The target is MerR, a DNA-binding protein from Sphingobacterium.

Target sequence, possibly a single domain (its residues carry no prefix): MMETTKIKVIDFCHSRKVEASFIQILRDSELIHITVEQNVEYVDEDELRNLERFAALYYDLDVNPQGIEVAHHLLQKVERLQEELRLLQAKMRSLEQG

Starting antibody Fv (heavy chain H:, light chain L:, each numbered sequentially): VH: QVQLVQSGAEVKKPGASVKVSCKASGYDVASYAIHWVRQAPGQGLEWMGWILSILGLTNYAQKVQGRVTMTADTSTSTAYMDLRSLRSDDTAVYYCARIPQRGDDSVWGQGTTVTVSS VL: DIVMTQTPLSLSVTPGQPASISCKSSQSLLDGNKKDKLYWYLQKPGQPPQLLIYEASNRKSGVPDRFSGSGSGTDFTLKISRVEAEDVGIYYCMQDLSLKITFGQGTKVEIK

All structures and binding outcomes here are computed predictions, not measurements.

Variant 1 combines H:S31K, H:P100R and L:D31N. H:S31 hydrogen-bonds to E52 and, through its backbone, to R16. H:P100 only grazes Y59 and D60, and L:D31 sits near the similarly charged D62. In silico, affinity improves over the starting design, and this variant becomes the baseline.

H:K31 keeps the R16 bond and forms a salt bridge with E52. H:R100 lies against Y59 and bonds to the backbones of R16 and K17, despite the nearby charge of R16. L:N31 replaces a likely repulsion with a hydrogen bond to D62. Together these gains appear to outweigh the lost salt bridges from H:R98 to D60 and H:D105 to K17.

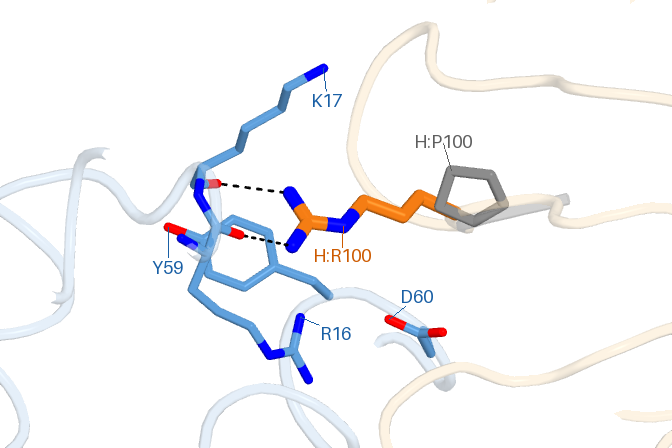
H:P100R beside R16, K17, Y59 and D60, with the old side chain gray, the new one orange and target residues blue. Throughout, dashed lines are the polar contacts of just the one model drawn; the text counts only contacts that most of the models share.

Variant 2 makes H:I54R, H:L55G and H:R102K. H:I54 rests on E52 and R53, its backbone bonding to R53, and H:L55 covers R53 and L57. H:R102 lies along Y58 and Y59, hydrogen-bonds to both and pairs with D62. With these substitutions, the binder likely ranks far below the baseline. The complex cannot be placed reliably, so the new contacts are unknown. Losing nonpolar packing and arginine's guanidinium group at once is a plausible cause.

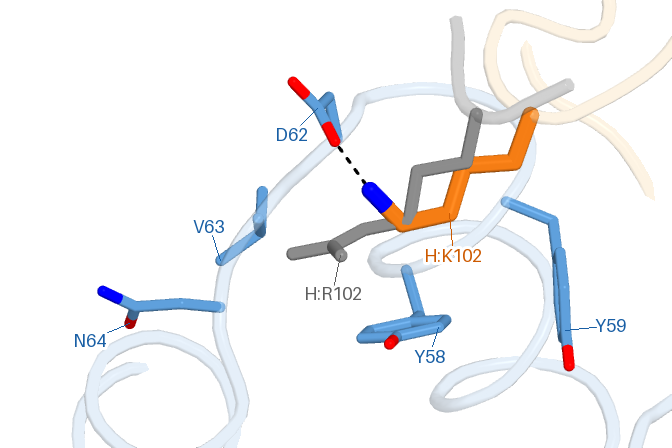
H:R102K with target Y58, Y59, D62, V63 and N64.

Variant 3 carries H:A33V, H:L55D and H:R102F. H:A33 touches D60 and bonds to it through the backbone, H:L55 meets R53 and L57, and H:R102 holds Y58, Y59 and D62. The set is predicted to make binding weaker.

H:V33 adds contact with L61, while H:D55 pairs with R53 but leaves L57. H:F102 settles against E19 and Y59 with none of arginine's polar bonds. That loss seems costly, though it cannot be separated from the other changes.

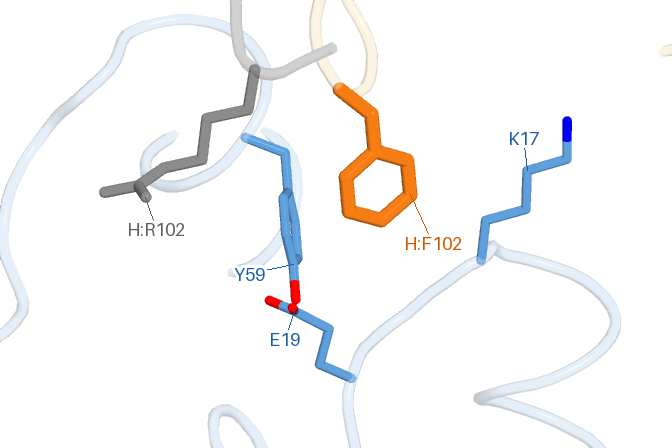
H:R102F near target K17, E19 and Y59, with the old binder overlaid on the new pose.

Variant 4 brings H:K31D, H:I99H and H:R102F. H:K31 engages E52 and R16, H:I99 brushes D60, and H:R102 again starts on Y58, Y59 and D62. Applied to the baseline, these yield a looser binder in the model.

H:D31 now faces E52 with the same charge, H:H99 remains marginal, and H:F102 again lies on E19 and Y59. The L:K37 salt bridge to D62 also disappears. Repulsion at E52 and poorer charge pairing at D62 probably both contribute.

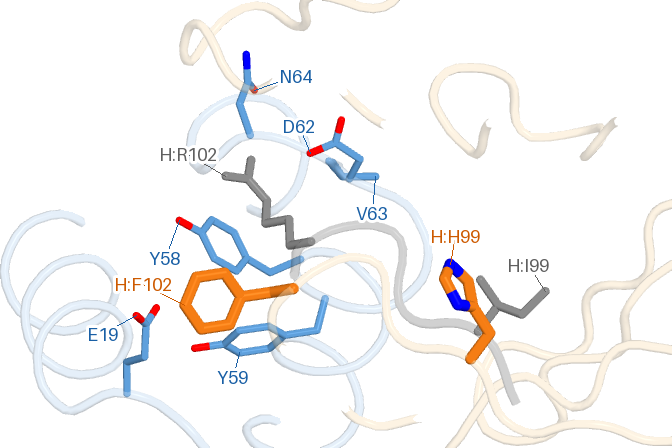
H:R102F and H:I99H with target E19, Y58, Y59 and D62 to N64.

Variant 5 is H:Q101L alone. This CDR-H3 glutamine lies over D60, L61 and D62, with a main-chain hydrogen bond to the Y59 backbone. Per the model, the substitution probably boosts affinity, and it joins the baseline.

H:L101 stays on D60 and L61, keeps the Y59 bond and adds a backbone bond to D60. H:R102 gains a bond to the V63 backbone, although L:N31 loses its bond to D62. Leucine likely suits the nonpolar L61 better than an amide does, and may help seat the loop against the target's main chain.

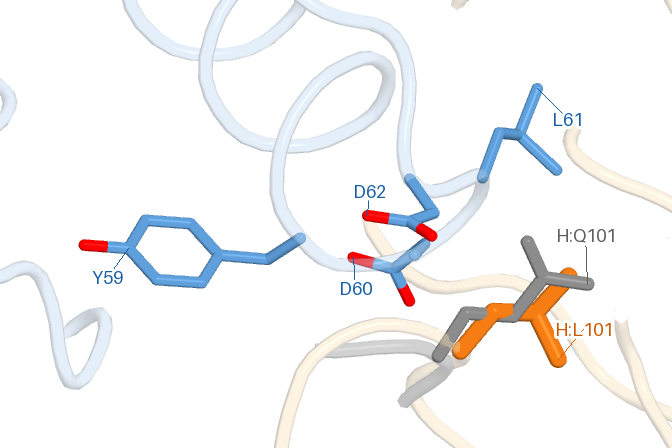
H:Q101L against target Y59, D60, L61 and D62.

Variant 6 is H:R102L, replacing the arginine that now bonds to Y58, Y59, D62 and V63. As long as it is included, the binder is expected to underperform the baseline.

H:L102 merely rests on E19 and Y59. The damage spreads, as H:L101 loses its backbone bonds to Y59 and D60, and H:A33 its bond to D60. This isolated change suggests that arginine's polar network also holds its neighbors in register, which a nonpolar side chain apparently cannot do.

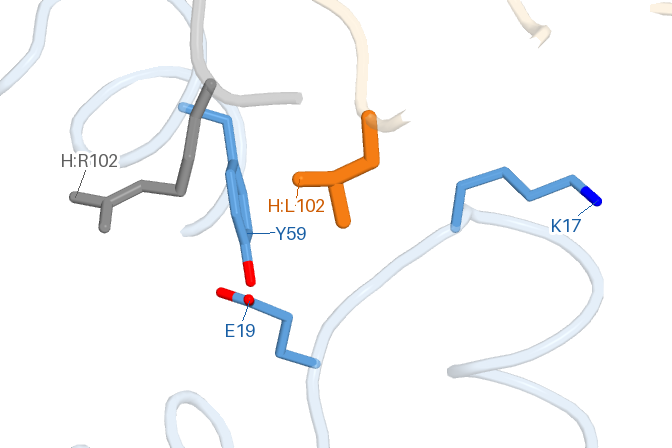
H:R102L near target K17, E19 and Y59, with the old binder superposed on the new pose.

Variant 7 is L:N33E, at a CDR-L1 position with no persistent target contact. In silico, its affinity is on par with the baseline, which stays as it is. L:E33 comes near the negative D62, and H:R102 loses its V63 bond. Neither seems to cost much, perhaps because both lie at the interface's edge.

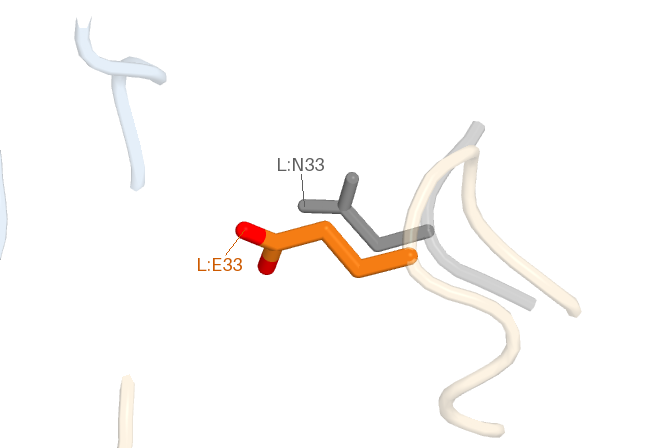
L:N33E, with no target residue close enough to draw.

Variant 8 is H:S106N, changing a CDR-H3 serine that does not steadily touch the target. With it, the binder likely ranks alongside the baseline, and it is not kept. The asparagine makes no lasting contact either. The salt bridge from H:D105 to K17 returns without evident benefit, suggesting that this pair matters little.

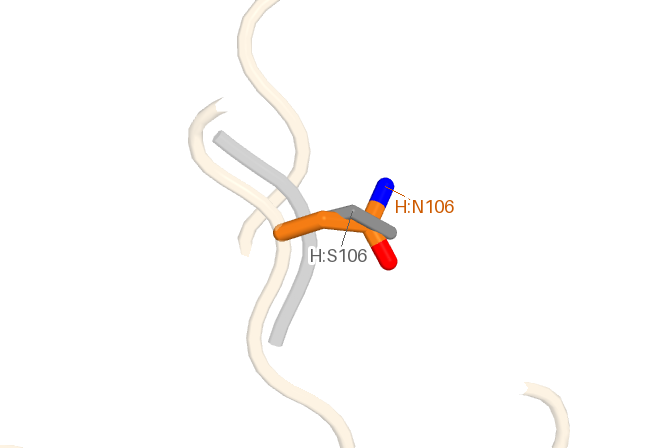
H:S106N, with no target residue in drawing range.

Variant 9 combines H:K31L, H:A33K and H:L55F. H:K31 bonds to E52 and R16, H:A33 sits on D60, and H:L55 on R53 and L57. In the prediction, the combination weakens binding.

H:L31 touches R16 and E52 without bonding to them. H:K33 bonds to the D60 backbone but forms no salt bridge, and H:F55 spreads over R53, A56, L57 and L61. Backbone bonds from H:I54 to R53 and H:L101 to D60 are lost. Extra bulk may be displacing well-placed polar contacts.

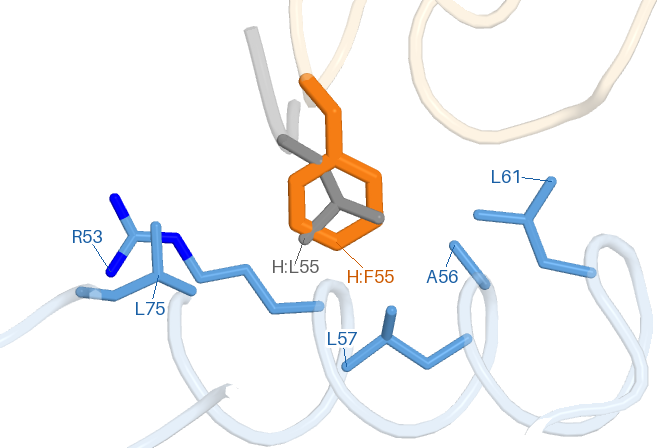
H:L55F among target R53, A56, L57, L61 and L75.

Variant 10 makes H:I54G, H:I99L and H:L101V. H:I54 lies on E52 and R53, H:I99 skims D60, and H:L101 covers D60 and L61 while pairing with the target backbone. These substitutions yield a much looser predicted binder.

The pose shifts. H:G54 hardly reaches R53, and neither H:L99 nor H:V101 holds a contact. H:R100 now bonds to D60 and D62, while the hydrogen bonds and packing at R16 fall away. Trimming side chains in both CDR-H2 and CDR-H3 probably removes supports that set the binder's orientation.

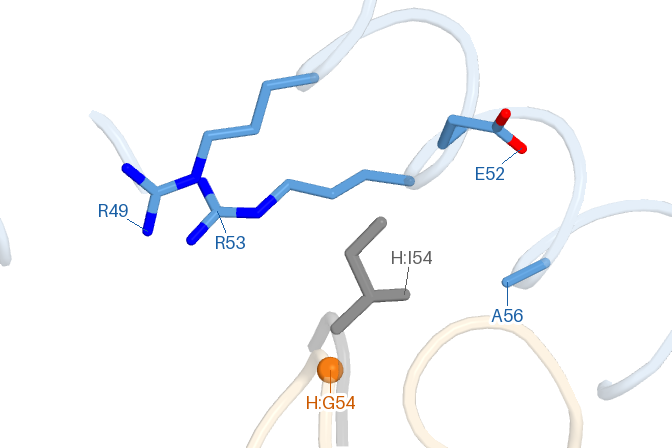
H:I54G beside target R49, E52, R53 and A56.

Variant 11 is L:K100R, at a CDR-L3 lysine with no stable partner on the target. Per the model, it probably does not alter affinity, and the baseline stands. The arginine finds no partner either, consistent with a charge-conserving swap outside the contact surface.

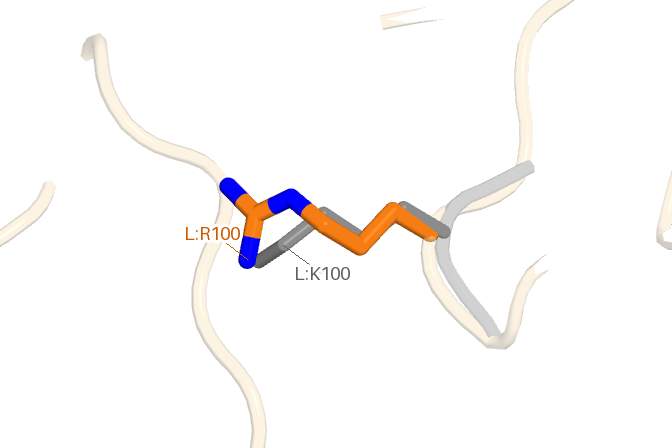
L:K100R, with no target residue near enough to show.

Variant 12 carries H:K31A, H:L55N and H:G56D. H:K31 engages E52 and R16, H:L55 touches R53 and L57, and H:G56 has no regular contact. With these included, the binder should track the baseline closely in predicted affinity, and none is carried forward.

H:A31 gives up the E52 salt bridge but retains the backbone bond to R16. H:N55 still meets R53 and L57 and adds a bond to the R53 backbone. H:I54 picks up R49, and H:D56 stays unengaged. Either the salt bridge is dispensable or the CDR-H2 gains offset it.

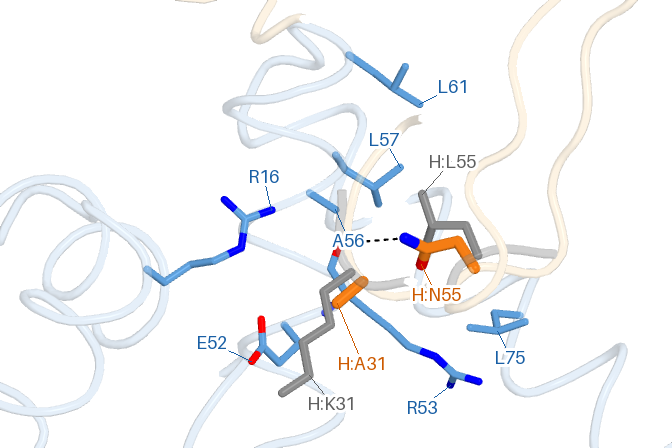
H:L55N and H:K31A with target residues including R16, E52, R53 and L57.

Variant 13 isolates H:G56D, at that same non-contacting glycine. In silico, affinity is level with the baseline, so the glycine stays. The aspartate forms no steady contact, which suggests it is also a bystander in variant 12.

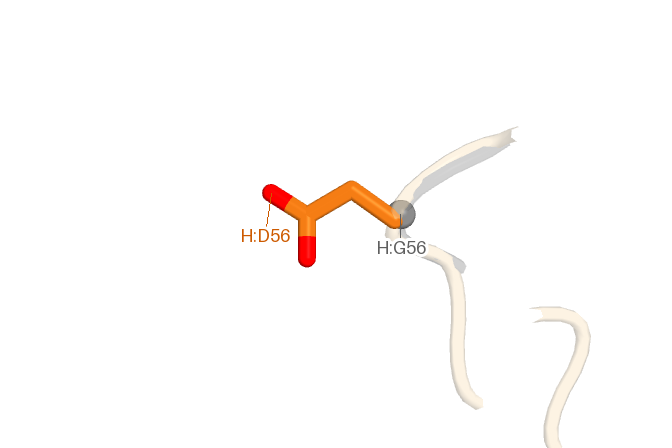
H:G56D, with no target residue close enough to appear.

Variant 14 brings H:K31R, H:L101I and H:R102Y. H:K31 bonds to R16 and E52, while H:L101 and H:R102 together grip the stretch from Y58 to V63. With these changes, the binder likely ranks far beneath the baseline.

H:R31 reproduces the lysine's contacts, but H:I101 disengages and H:Y102 only leans on Y59. The CDR-H3 pair is therefore the likelier cause. Isoleucine here and valine in variant 10 both lose contact, hinting that β-branching fits poorly at H:101, though neither is tested alone.

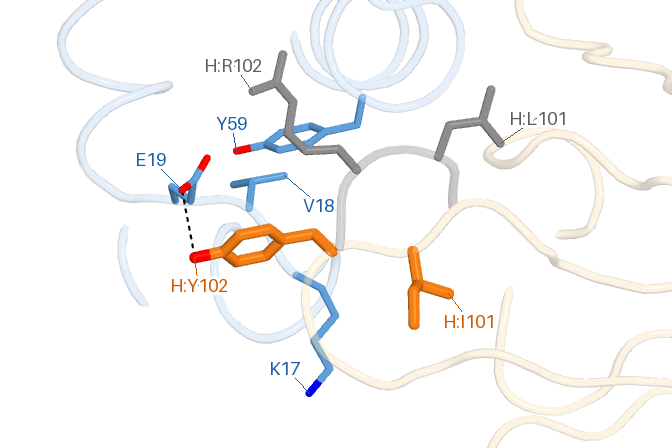
H:R102Y and H:L101I near target K17, V18, E19 and Y59, with the old binder overlaid on the new pose.

Variant 15 combines H:A33V, L:N33E and L:D96G. H:A33 touches and bonds to D60, and neither light-chain residue has a consistent target contact. The set makes predicted binding stronger, and all three substitutions enter the baseline.

H:V33 keeps the D60 bond and reaches L61, which H:L52 releases. H:I54 gains R49, H:L55 gains L75, and L:N31 bonds to D62 again, while H:R100 packing and the H:L101 backbone bond at D60 are lost. L:E33 sits near D62, and L:G96 remains out of contact.

Better nonpolar packing is a reasonable explanation, but the credit is uncertain. L:N33E is neutral alone, H:A33V also occurs in the lower-ranked variant 3, and the contacts do not reveal what L:D96G does.

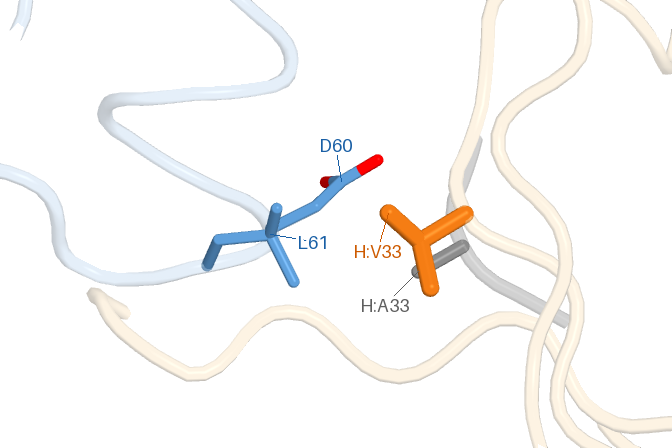
H:A33V next to target D60 and L61.

Variant 16 makes H:Y32E, H:W50V and H:R100Y. H:Y32 lies against R16 and H:W50 against L61, while H:R100 bonds to the R16 and K17 backbones and touches Y59. Applied to the baseline, these yield a far looser binder in the model.

H:E32 leaves R16 and sits near the negative E52, and H:V50 no longer reaches L61. H:K31 loses its bonds to R16 and E52, and H:V33 its bond to D60. Since H:Y100 preserves the bonds to R16 and K17, the lost aromatic rings and added negative charge are the likelier culprits.

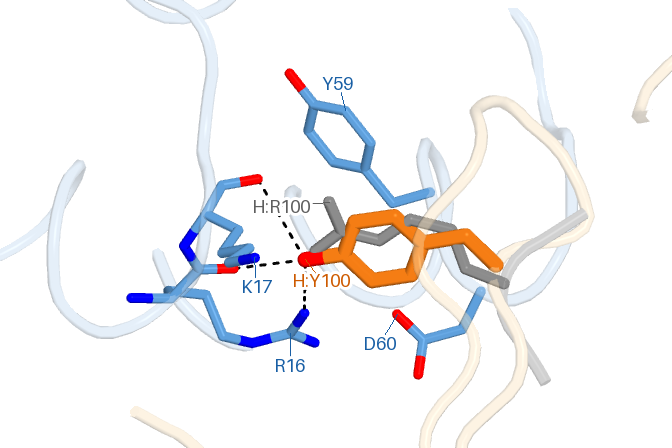
H:R100Y with target R16, K17, Y59 and D60.

The best design is variant 15, predicted to bind far better than the start. It carries H:S31K, H:A33V, H:P100R, H:Q101L, L:D31N, L:N33E and L:D96G, and its interface is modelled with confidence.

Final sequence: VH: QVQLVQSGAEVKKPGASVKVSCKASGYDVAKYVIHWVRQAPGQGLEWMGWILSILGLTNYAQKVQGRVTMTADTSTSTAYMDLRSLRSDDTAVYYCARIRLRGDDSVWGQGTTVTVSS VL: DIVMTQTPLSLSVTPGQPASISCKSSQSLLNGEKKDKLYWYLQKPGQPPQLLIYEASNRKSGVPDRFSGSGSGTDFTLKISRVEAEDVGIYYCMQGLSLKITFGQGTKVEIK

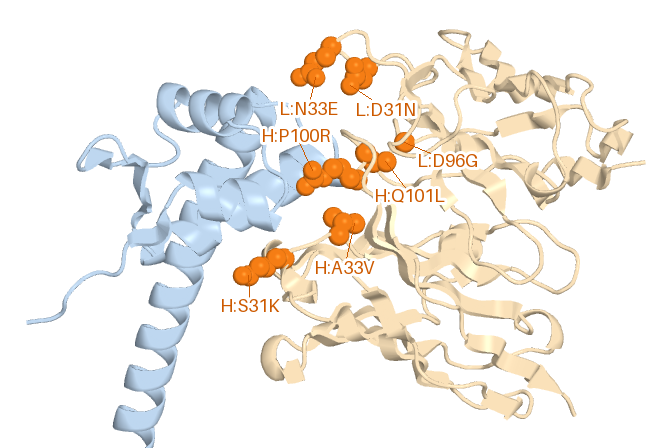
The final complex, with the target pale blue, the binder pale orange and side chains that differ from the start as orange spheres.

The predictions favor a binder built around the target's Y58 to D62 stretch. Arginine at H:102 bonds to Y58, Y59 and D62, and every variant replacing it ranks lower. Leucine at H:101 pairs with the Y59 backbone and joins H:V33, H:W50 and L:L99 in a nonpolar cluster around L61. D62 is further met by the positive L:K37 and the neutral, hydrogen-bonding L:N31.

Around this core, the favored design reaches the R16 and K17 backbones with a long hydrogen-bond donor at H:100 and lays an aromatic H:32 against R16. H:I54 and H:L55 cover the helix around R53, where asparagine at H:55 also appears tolerated. Lysine at H:31 complements E52, although its backbone bond to R16 may matter more than its charge.

The predictions disfavor, mostly on evidence from combined substitutions, acidic residues at H:31 or H:32, glycine at H:54 or H:55, β-branched residues at H:101 and a small side chain at H:50. Single substitutions at the non-contacting H:56, H:106 and L:100 bring no predicted gain.